Computed effects of interface mutations in a minibinder against the biphenyl dioxygenase ferredoxin

The target was the ferredoxin subunit of a biphenyl dioxygenase system from Pseudomonadota, a small Rieske-type iron-sulfur protein that passes electrons to the oxygenase. All structures described here were modelled, and every reported effect on binding rests on a computed interface score, not on an experiment.

Target sequence: MSDWVDVAAIGDFPAGAVRSVEVDGAQVAVFNVDGTCYAIEDICPHDGGILTGGVVEGDVVVCPRHGARFCIRTGKVLAPPAYEDVVAFPVRIEAGVVQVRDDRWD

Starting binder sequence: SMPKKVLRLAAEYLKKRFPEYPLNIRVIPKELLVDEENGIYIFIGEAQVARRWFRIVLRYNERKDEVESVELVEIPR

The two are predicted to dock like this:
């Protein structure tokens, strides 16, 4: 039925909140950007840096290791030294809970 | 689901194999071969561990709930 993983109650995850969760063995960064939640891989493809430790500038996250930039909404790489996108995962709110799912093998 | 379980098992194997990088691991699925008659699942993918990249082949036996083998071969990137 549902492979959705709980991230947080929506009341505990306001605009600007960030949380890293494990989803089916993948480390996933979940962001609330102005009331809309997004999820992307938490691991920078450049060197394995952890994105949830980085600065968030609007809908852009900046890897704390070497400053690669990624669109939080889409996972698209925006600036070097990374040259590959990260995977974006579907997010929903169900019964007041923010949830994320790994849809790579749908 | 079984595909998701096999992904978790691959990630768990890598975390144990590389304990210095428990949060710096990506598993990238490529293929899952299924022998439904015997309950055998063969996961084929790539793995990133920090700056290192590997091809991973993991054999899971559903009937025994057992990972029977893992082949891990470092690849250049």
């Amino acid at each position: 039925m549902s492979d959705w993983v709980d991230v947080a109650a929506i009341g505990d995850f306001p605009a600007g909140a960030v949380r890293s969760v494990e989803v089916d063995g993948a480390q996933v960064a979940v962001f609330n950007v102005d009331g809309t939640c997004y999820a992307i891989e938490d691991i920078c493809p450049h060197d394995g840096g952890i994105l949830t430790g980085g600065v968030v500038e609007g809908d852009v996250v900046v890897c704390p290791r070497h400053g690669a930039r990624f669109c939080i909404r889409t996972g698209k790489v925006l600036a070097p030294p990374a040259y590959e996108d990260v995977v974006a995962f579907p997010v929903r709110i169900e019964a007041g809970v923010v949830q994320v799912r790994d849809d790579r093998w749908d | 689901s079984m595909p998701k379980k096999v992904l978790r098992l691959a990630a768990e194997y890598l975390k144990k194999r590389f304990p210095e990088y428990p949060l710096n691991i990506r598993v990238i699925p490529k293929e899952l071969l299924v022998d439904e008659e015997n309950g055998i699942y063969i996961f084929i993918g790539e793995a990133q561990v920090a700056r290192r990249w590997f091809r991973i082949v993991l054999r899971y036996n559903e009937r025994k709930d057992e990972v029977e083998s893992v082949e891990l071969v470092e690849i250049p990137r």

The starting design was a 77-residue minibinder, modelled with its first helix, first two strands and nearby loops against the target. Binder residues P3 and L7 on the helix, P29 and L32 on the first strand, and F43 on the second strand all rested against target W105. Around this aromatic center lay charged pairs. Binder K4 and R8 formed salt bridges with target D24, K15 paired with target E22, R26 with target E41, and R77 with target E84. K4 also hydrogen-bonded to the backbone of target D102, although target R101, of like charge, lay nearby. At the other edge, the side chains of binder N24 and Q48 hydrogen-bonded to the backbone of target G48 and C44, and binder R51 sat against target D47. Each design below was compared with the best one found up to that point, called the reference.

1. The first design carried R51→N and W53→F, in the loop after the second strand and at the start of the third. Together they came out ahead in the prediction, and the design became the reference. R51 had touched target D47 but also lay near target R65, another positive charge. N51 kept the contact with D47 without that repulsion, which may have contributed. At position 53, the tryptophan had only grazed target P45, and the phenylalanine made similarly light contact with P45 and H46. Binder R26 also gained a salt bridge with target E84. The two effects were not separated.

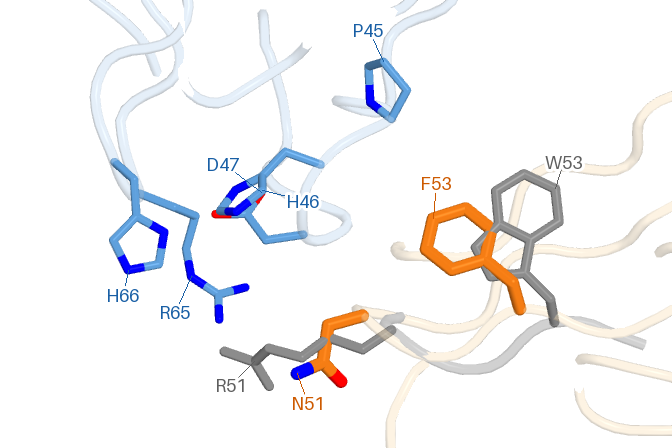
Close-up of R51→N and W53→F beside target residues P45, H46, D47, R65 and H66, with the old side chains gray, the new ones orange and the target's residues blue. Dashes in these pictures mark polar contacts in a single prediction; a bond that most other predictions lack is treated as absent in the text.

2. The next design combined R8→E on the helix with V27→L on the first strand. The pair was computed to be unfavorable, so the reference stood. R8 had formed a salt bridge with target D24; E8 stayed beside that aspartate but now shared its negative charge. Repulsion in place of attraction is a likely reason for the loss. Nearby, binder K4 lost its contact with target D3 and its hydrogen bond to the backbone of D102. At position 27, the binder's backbone hydrogen bond to target R104 was unchanged.

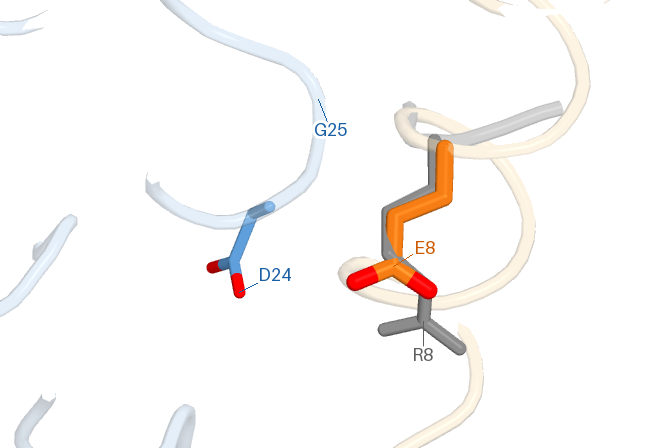
Close-up of R8→E beside target residues D24 and G25.

3. A single mutation, A11→L, placed a larger side chain in the middle of the helix. By the model, this design was less likely to bind than the reference, which was kept. Both the alanine and the leucine touched target G25, so the listed contacts did not account for the difference. One plausible inference is that the space beside this glycine suited a small side chain better than a bulky one.

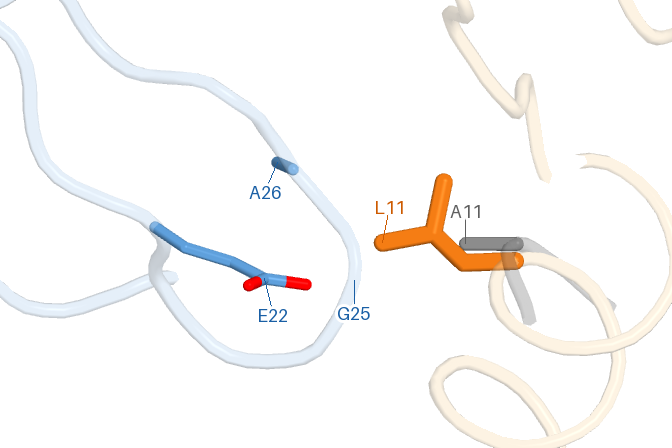
Close-up of A11→L beside target residues E22, G25 and A26.

4. Two helix positions changed together in P3→L and K15→R. The combination was predicted to be harmful and was not carried forward. Yet L3 still rested on target W105, as P3 had, and R15 kept the salt bridge with target E22. The only recorded loss was remote: binder N51 no longer touched target D47. The contacts therefore left the result largely unexplained, and neither mutation could be singled out.

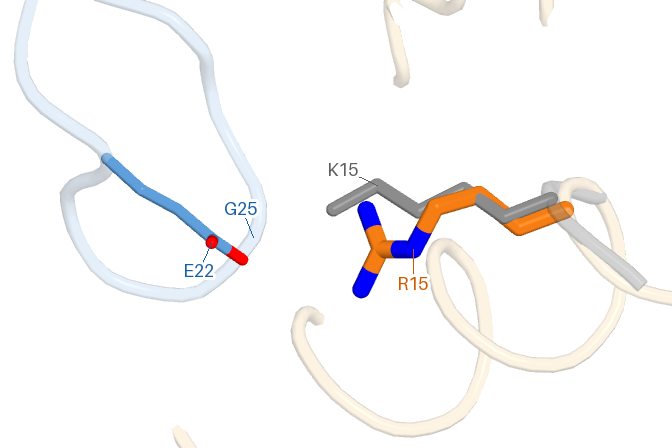
Close-up of K15→R beside target residues E22 and G25.

5. In the loop before the first strand, L23→M was predicted to be harmless, scoring about level with the reference, which remained in place. L23 had rested on target I50, whereas M23 lay against target Q27 instead. Both side chains are flexible and largely nonpolar, which may be why one contact could replace the other at little predicted cost.

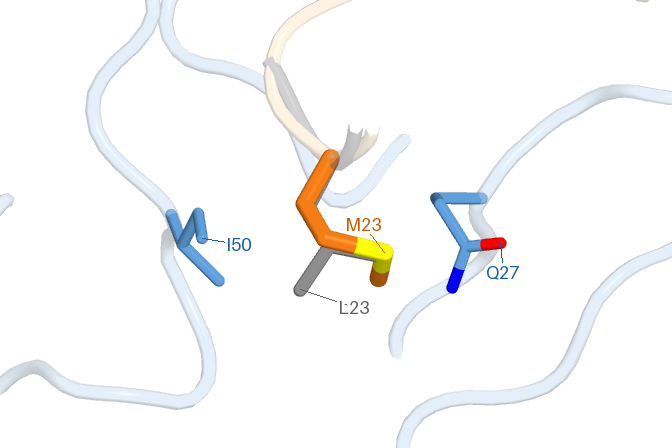
Close-up of L23→M beside target residues Q27 and I50.

6. R26→K on the first strand was paired with F53→A on the third. This design came out behind in the prediction, and the reference was unchanged. R26 had bridged two target acids, E41 and E84, while also covering I43 and P45. K26 kept E41 and I43 but lost E84 and P45. A53 had no steady target contact, where F53 had at least touched P45 and H46. Losing one of two charge pairs probably hurt, but the alanine may have contributed as well. Binder L7 also came away from target W105.

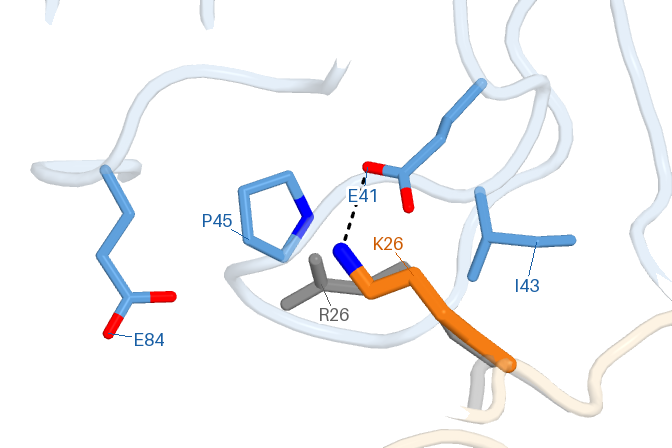
Close-up of R26→K beside target residues E41, I43, P45 and E84.

7. V27→L returned, this time with F43→Y on the second strand. The model rated the pair about equal to the reference, so neither mutation was adopted. Binder residue 27 kept its backbone hydrogen bond to target R104, which does not depend directly on the side chain. Y43 stayed against target W105, as F43 had, consistent with one aromatic ring standing in for another.

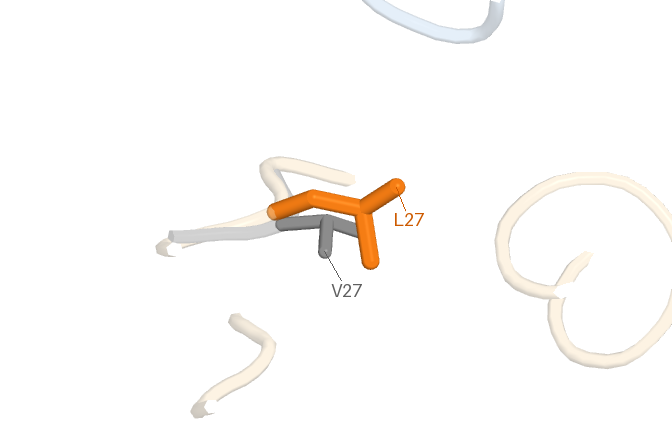
Close-up of V27→L, with no target residue close enough to be drawn.

8. The mutation L7→Q replaced a nonpolar helix residue with a polar, uncharged one. It was computed to be strongly favorable, a large gain, and the design became the reference. L7 had rested on target W105. Q7 instead formed side-chain hydrogen bonds with the backbone of target D24 and with D102 and W105. Because this was the only mutation, the predicted gain belongs to it. A likely reason is that an amide suited these polar partners better than a hydrocarbon did.

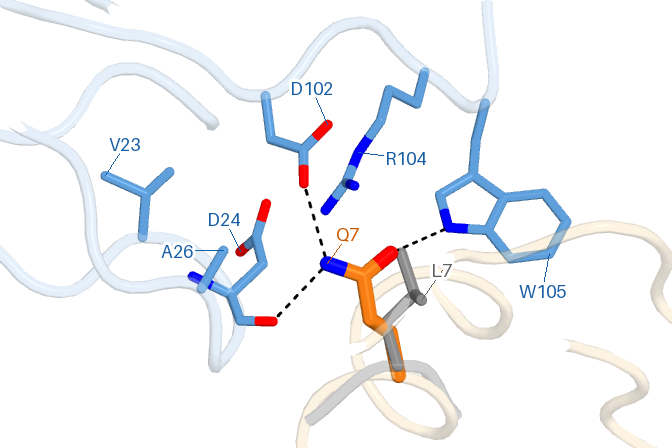
Close-up of L7→Q beside target residues V23, D24, A26, D102, R104 and W105.

9. Two neighbors on the first strand changed in V27→F and I28→V. The design was more likely to bind, by the model, and replaced the reference. The direct contacts hardly moved: residue 27 kept its backbone hydrogen bond to target R104, and residue 28 still only brushed R104. Changes appeared around them. Binder K4 now also lay against target W105, N24 reached target I43, and L23 moved from target I50 to Q27. Q7 kept its bond to the backbone of D24 but lost those to D102 and W105. The contacts did not show clearly why the pair helped.

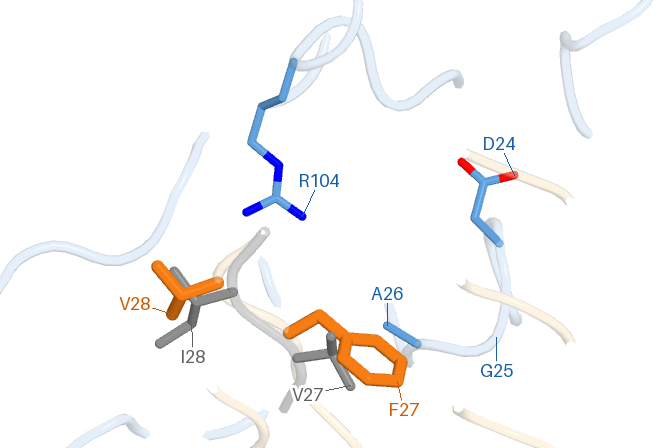
Close-up of V27→F and I28→V beside target residues D24, G25, A26 and R104.

10. R8→Q on the helix came with L32→A on the first strand. Together they were predicted to be harmful, and the reference was retained. Q8 still touched target D24 but, being uncharged, could not keep the salt bridge that R8 had made. A32 remained against target W105, though with a smaller nonpolar side chain. Either change could plausibly have weakened the modelled interface, and their shares were not resolved.

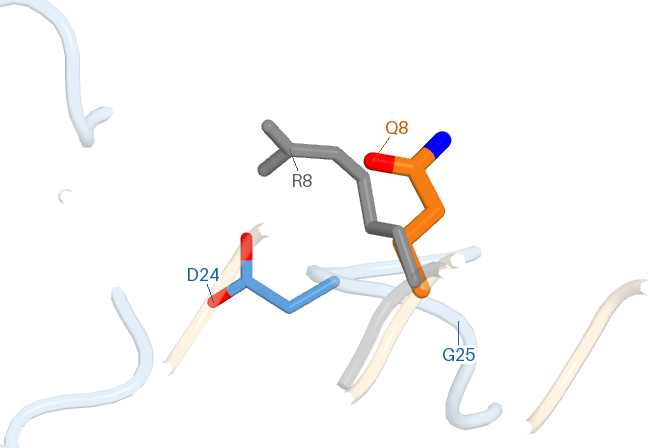
Close-up of R8→Q beside target residues D24 and G25.

11. Position 7 changed again, in the single mutation Q7→K. This design came out far behind in the prediction and was set aside. On paper, K7 gained a good deal: salt bridges with target D24 and D102, a hydrogen bond to the backbone of R104, and contact with W105. Meanwhile binder P3 left W105, and K4 lost its hydrogen bond to the backbone of D102. Perhaps the new positive charge competed with nearby K4 for the same acidic residues.

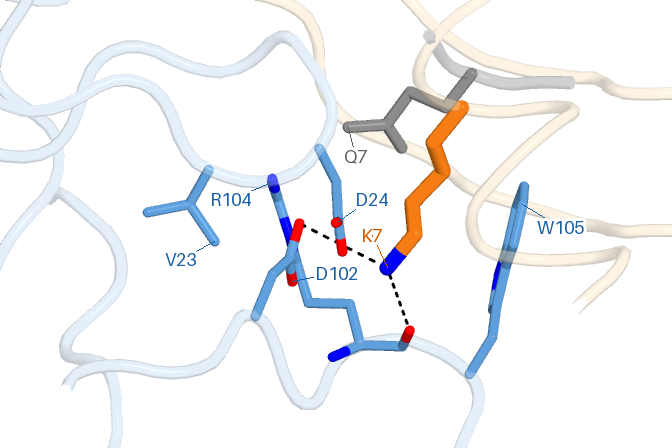
Close-up of Q7→K beside target residues V23, D24, D102, R104 and W105.

12. F27→V restored the earlier valine, while F53→W restored the earlier tryptophan. The pair was computed to be strongly unfavorable, and the reference stayed as it was. The backbone bond from residue 27 to target R104 persisted, but K4 left W105, N24 left I43, and L23 returned from Q27 to I50. W53 only grazed target P45 and E84, where F53 had rested firmly on P45. The bulkier ring may have fitted less well, but the loss could not be assigned to either position.

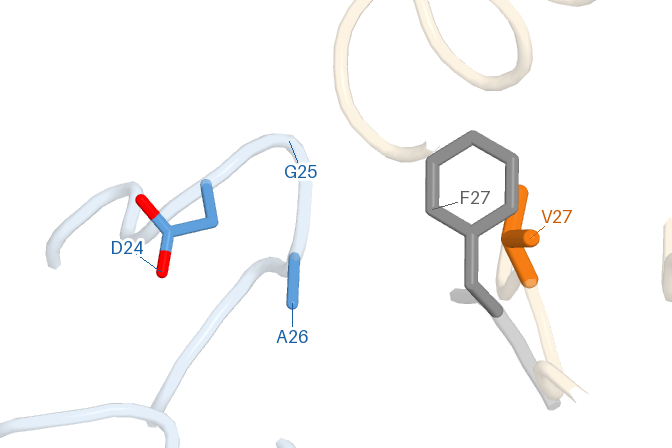
Close-up of F27→V beside target residues D24, G25 and A26.

13. K4→L on the helix was joined by N51→F in the loop. By the model, this design was much less likely to bind, and it was not carried forward. K4 had paired with target D3 and D24 and bonded to the backbone of D102. L4 still touched D24, D102 and W105, and added S2, but a nonpolar side chain could not replace the charge pairs. F51 made only passing contact with target D47, G48 and R65. Lost charge at position 4 is a reasonable explanation, though F51 may have added to the harm.

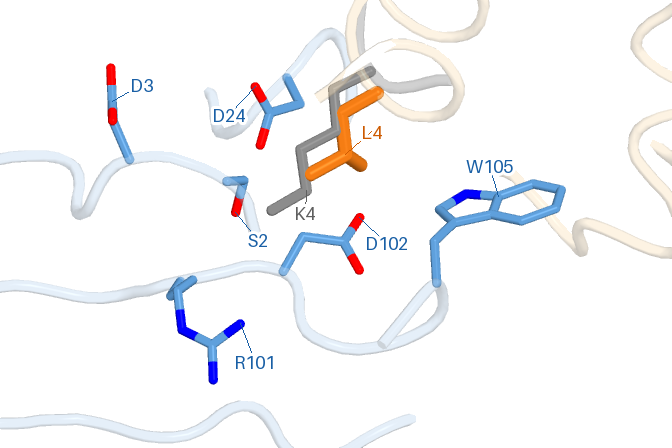
Close-up of K4→L beside target residues S2, D3, D24, R101, D102 and W105.

14. F27→T and L32→Y were both on the first strand. The combination was predicted to be severely harmful, leaving the reference in place. T27 kept the backbone bond to target R104, and Y32 still rested on W105. Even so, K4 again left W105, and L23 and N24 lost their contacts with Q27 and I43. Q7 regained its bonds to D102 and W105, which evidently did not compensate in the prediction. Threonine's smaller, more polar side chain may have suited position 27 poorly, but Y32 could also have been responsible.

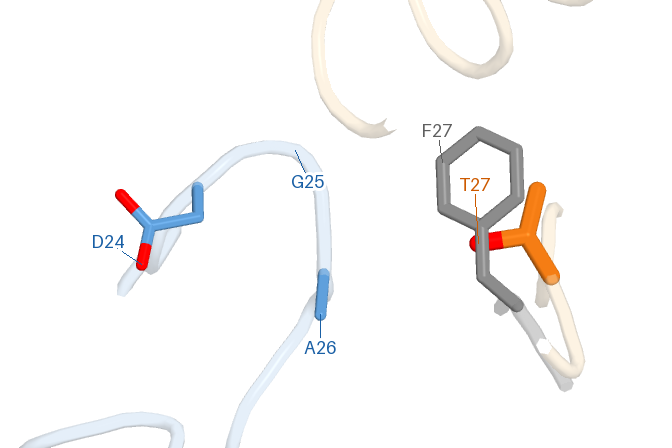
Close-up of F27→T beside target residues D24, G25 and A26.

15. Q48→M, on the second strand, was tested with A50→V in the following loop. The pair fell far behind in the prediction, and the reference did not change. Q48's side chain had hydrogen-bonded to the backbone of target C44. M48 touched target P45 and D47 instead, without that bond, a plausible cost of removing the polar group. V50 gained a backbone hydrogen bond with target G48, while binder I25 lost one with target Q27. The two mutations were not separated.

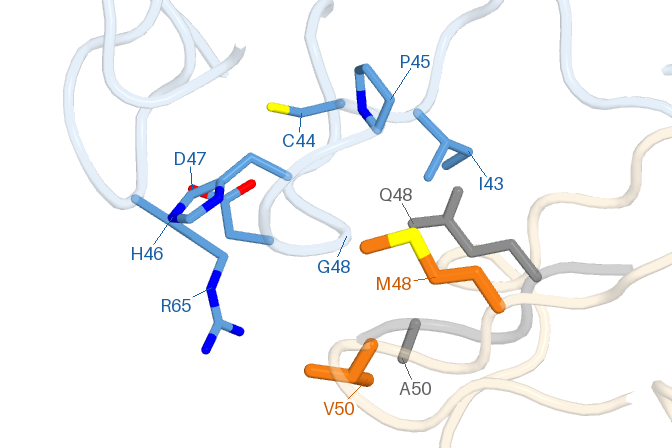
Close-up of Q48→M and A50→V beside target residues I43, C44, P45, H46, D47, G48 and R65.

16. R26→W exchanged a charged side chain for a large aromatic one. It was computed to be unfavorable, and the reference was kept. W26 spread over many target residues, including A26, Q27, V28, E41, I43, V87, F89 and R104. It could not, however, form the salt bridges that R26 had made with target E41 and E84. Broader contact apparently did not make up for the missing charge.

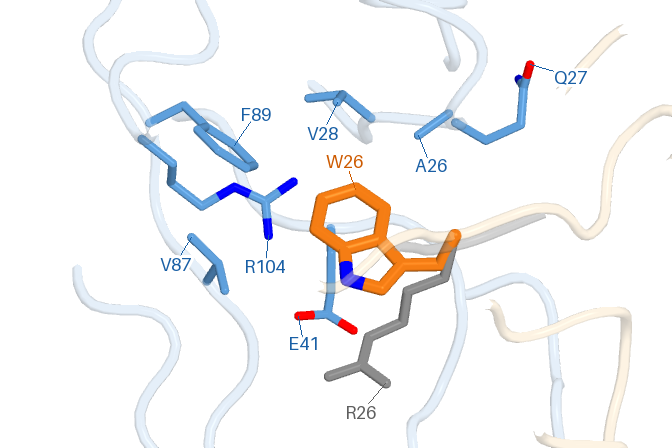
Close-up of R26→W beside target residues A26, Q27, V28, E41, V87, F89 and R104.

The best design overall was the ninth, carrying L7→Q, V27→F, I28→V, R51→N and W53→F. It was predicted to be far better than the starting design.

Final binder sequence: SMPKKVQRLAAEYLKKRFPEYPLNIRFVPKELLVDEENGIYIFIGEAQVANRFFRIVLRYNERKDEVESVELVEIPR

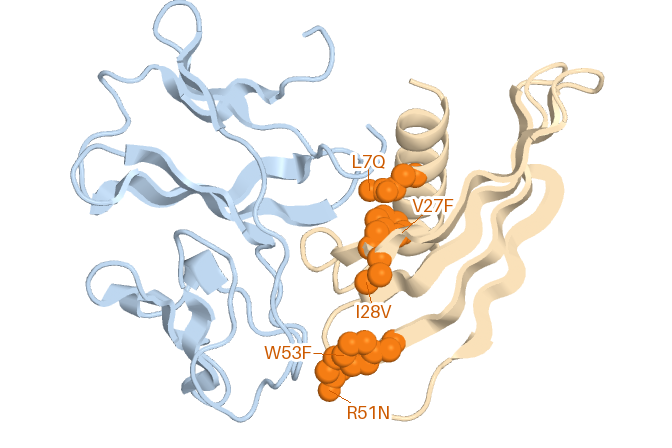
The whole final complex, with the target pale blue, the binder pale orange and the side chains that differ from the start shown as orange spheres.

What this target wants from a binder, as the predictions saw it, was a nonpolar and aromatic center on W105 surrounded by well-placed polar and positive groups. The clearest lesson came from position 7, where glutamine was favored over both leucine and lysine in single mutations. Next to the acidic residues D3, D24 and D102, the predictions favored lysine at position 4 and arginine at position 8. Negative charge at position 8 looked especially unwise, although every test at these two positions included a second mutation. Arginine was favored at position 26, where it could pair with both E41 and E84; tryptophan alone did worse, as did lysine alongside another change.

Position 11 favored a small side chain beside G25. Phenylalanine at position 27 looked useful, but its benefit was never isolated, and the contacts did not explain it. Against W105, position 43 appeared to accept either phenylalanine or tyrosine, while leucine at position 32 remained the safer choice. Near P45 and D47, phenylalanine at position 53, asparagine at 51 and glutamine at 48 were favored, again from paired tests. Position 23 tolerated leucine or methionine. The predictions advised against trading matched charges for greasy bulk, and against judging a mutation by its number of contacts: K7 and W26 both gained contacts and still fell behind.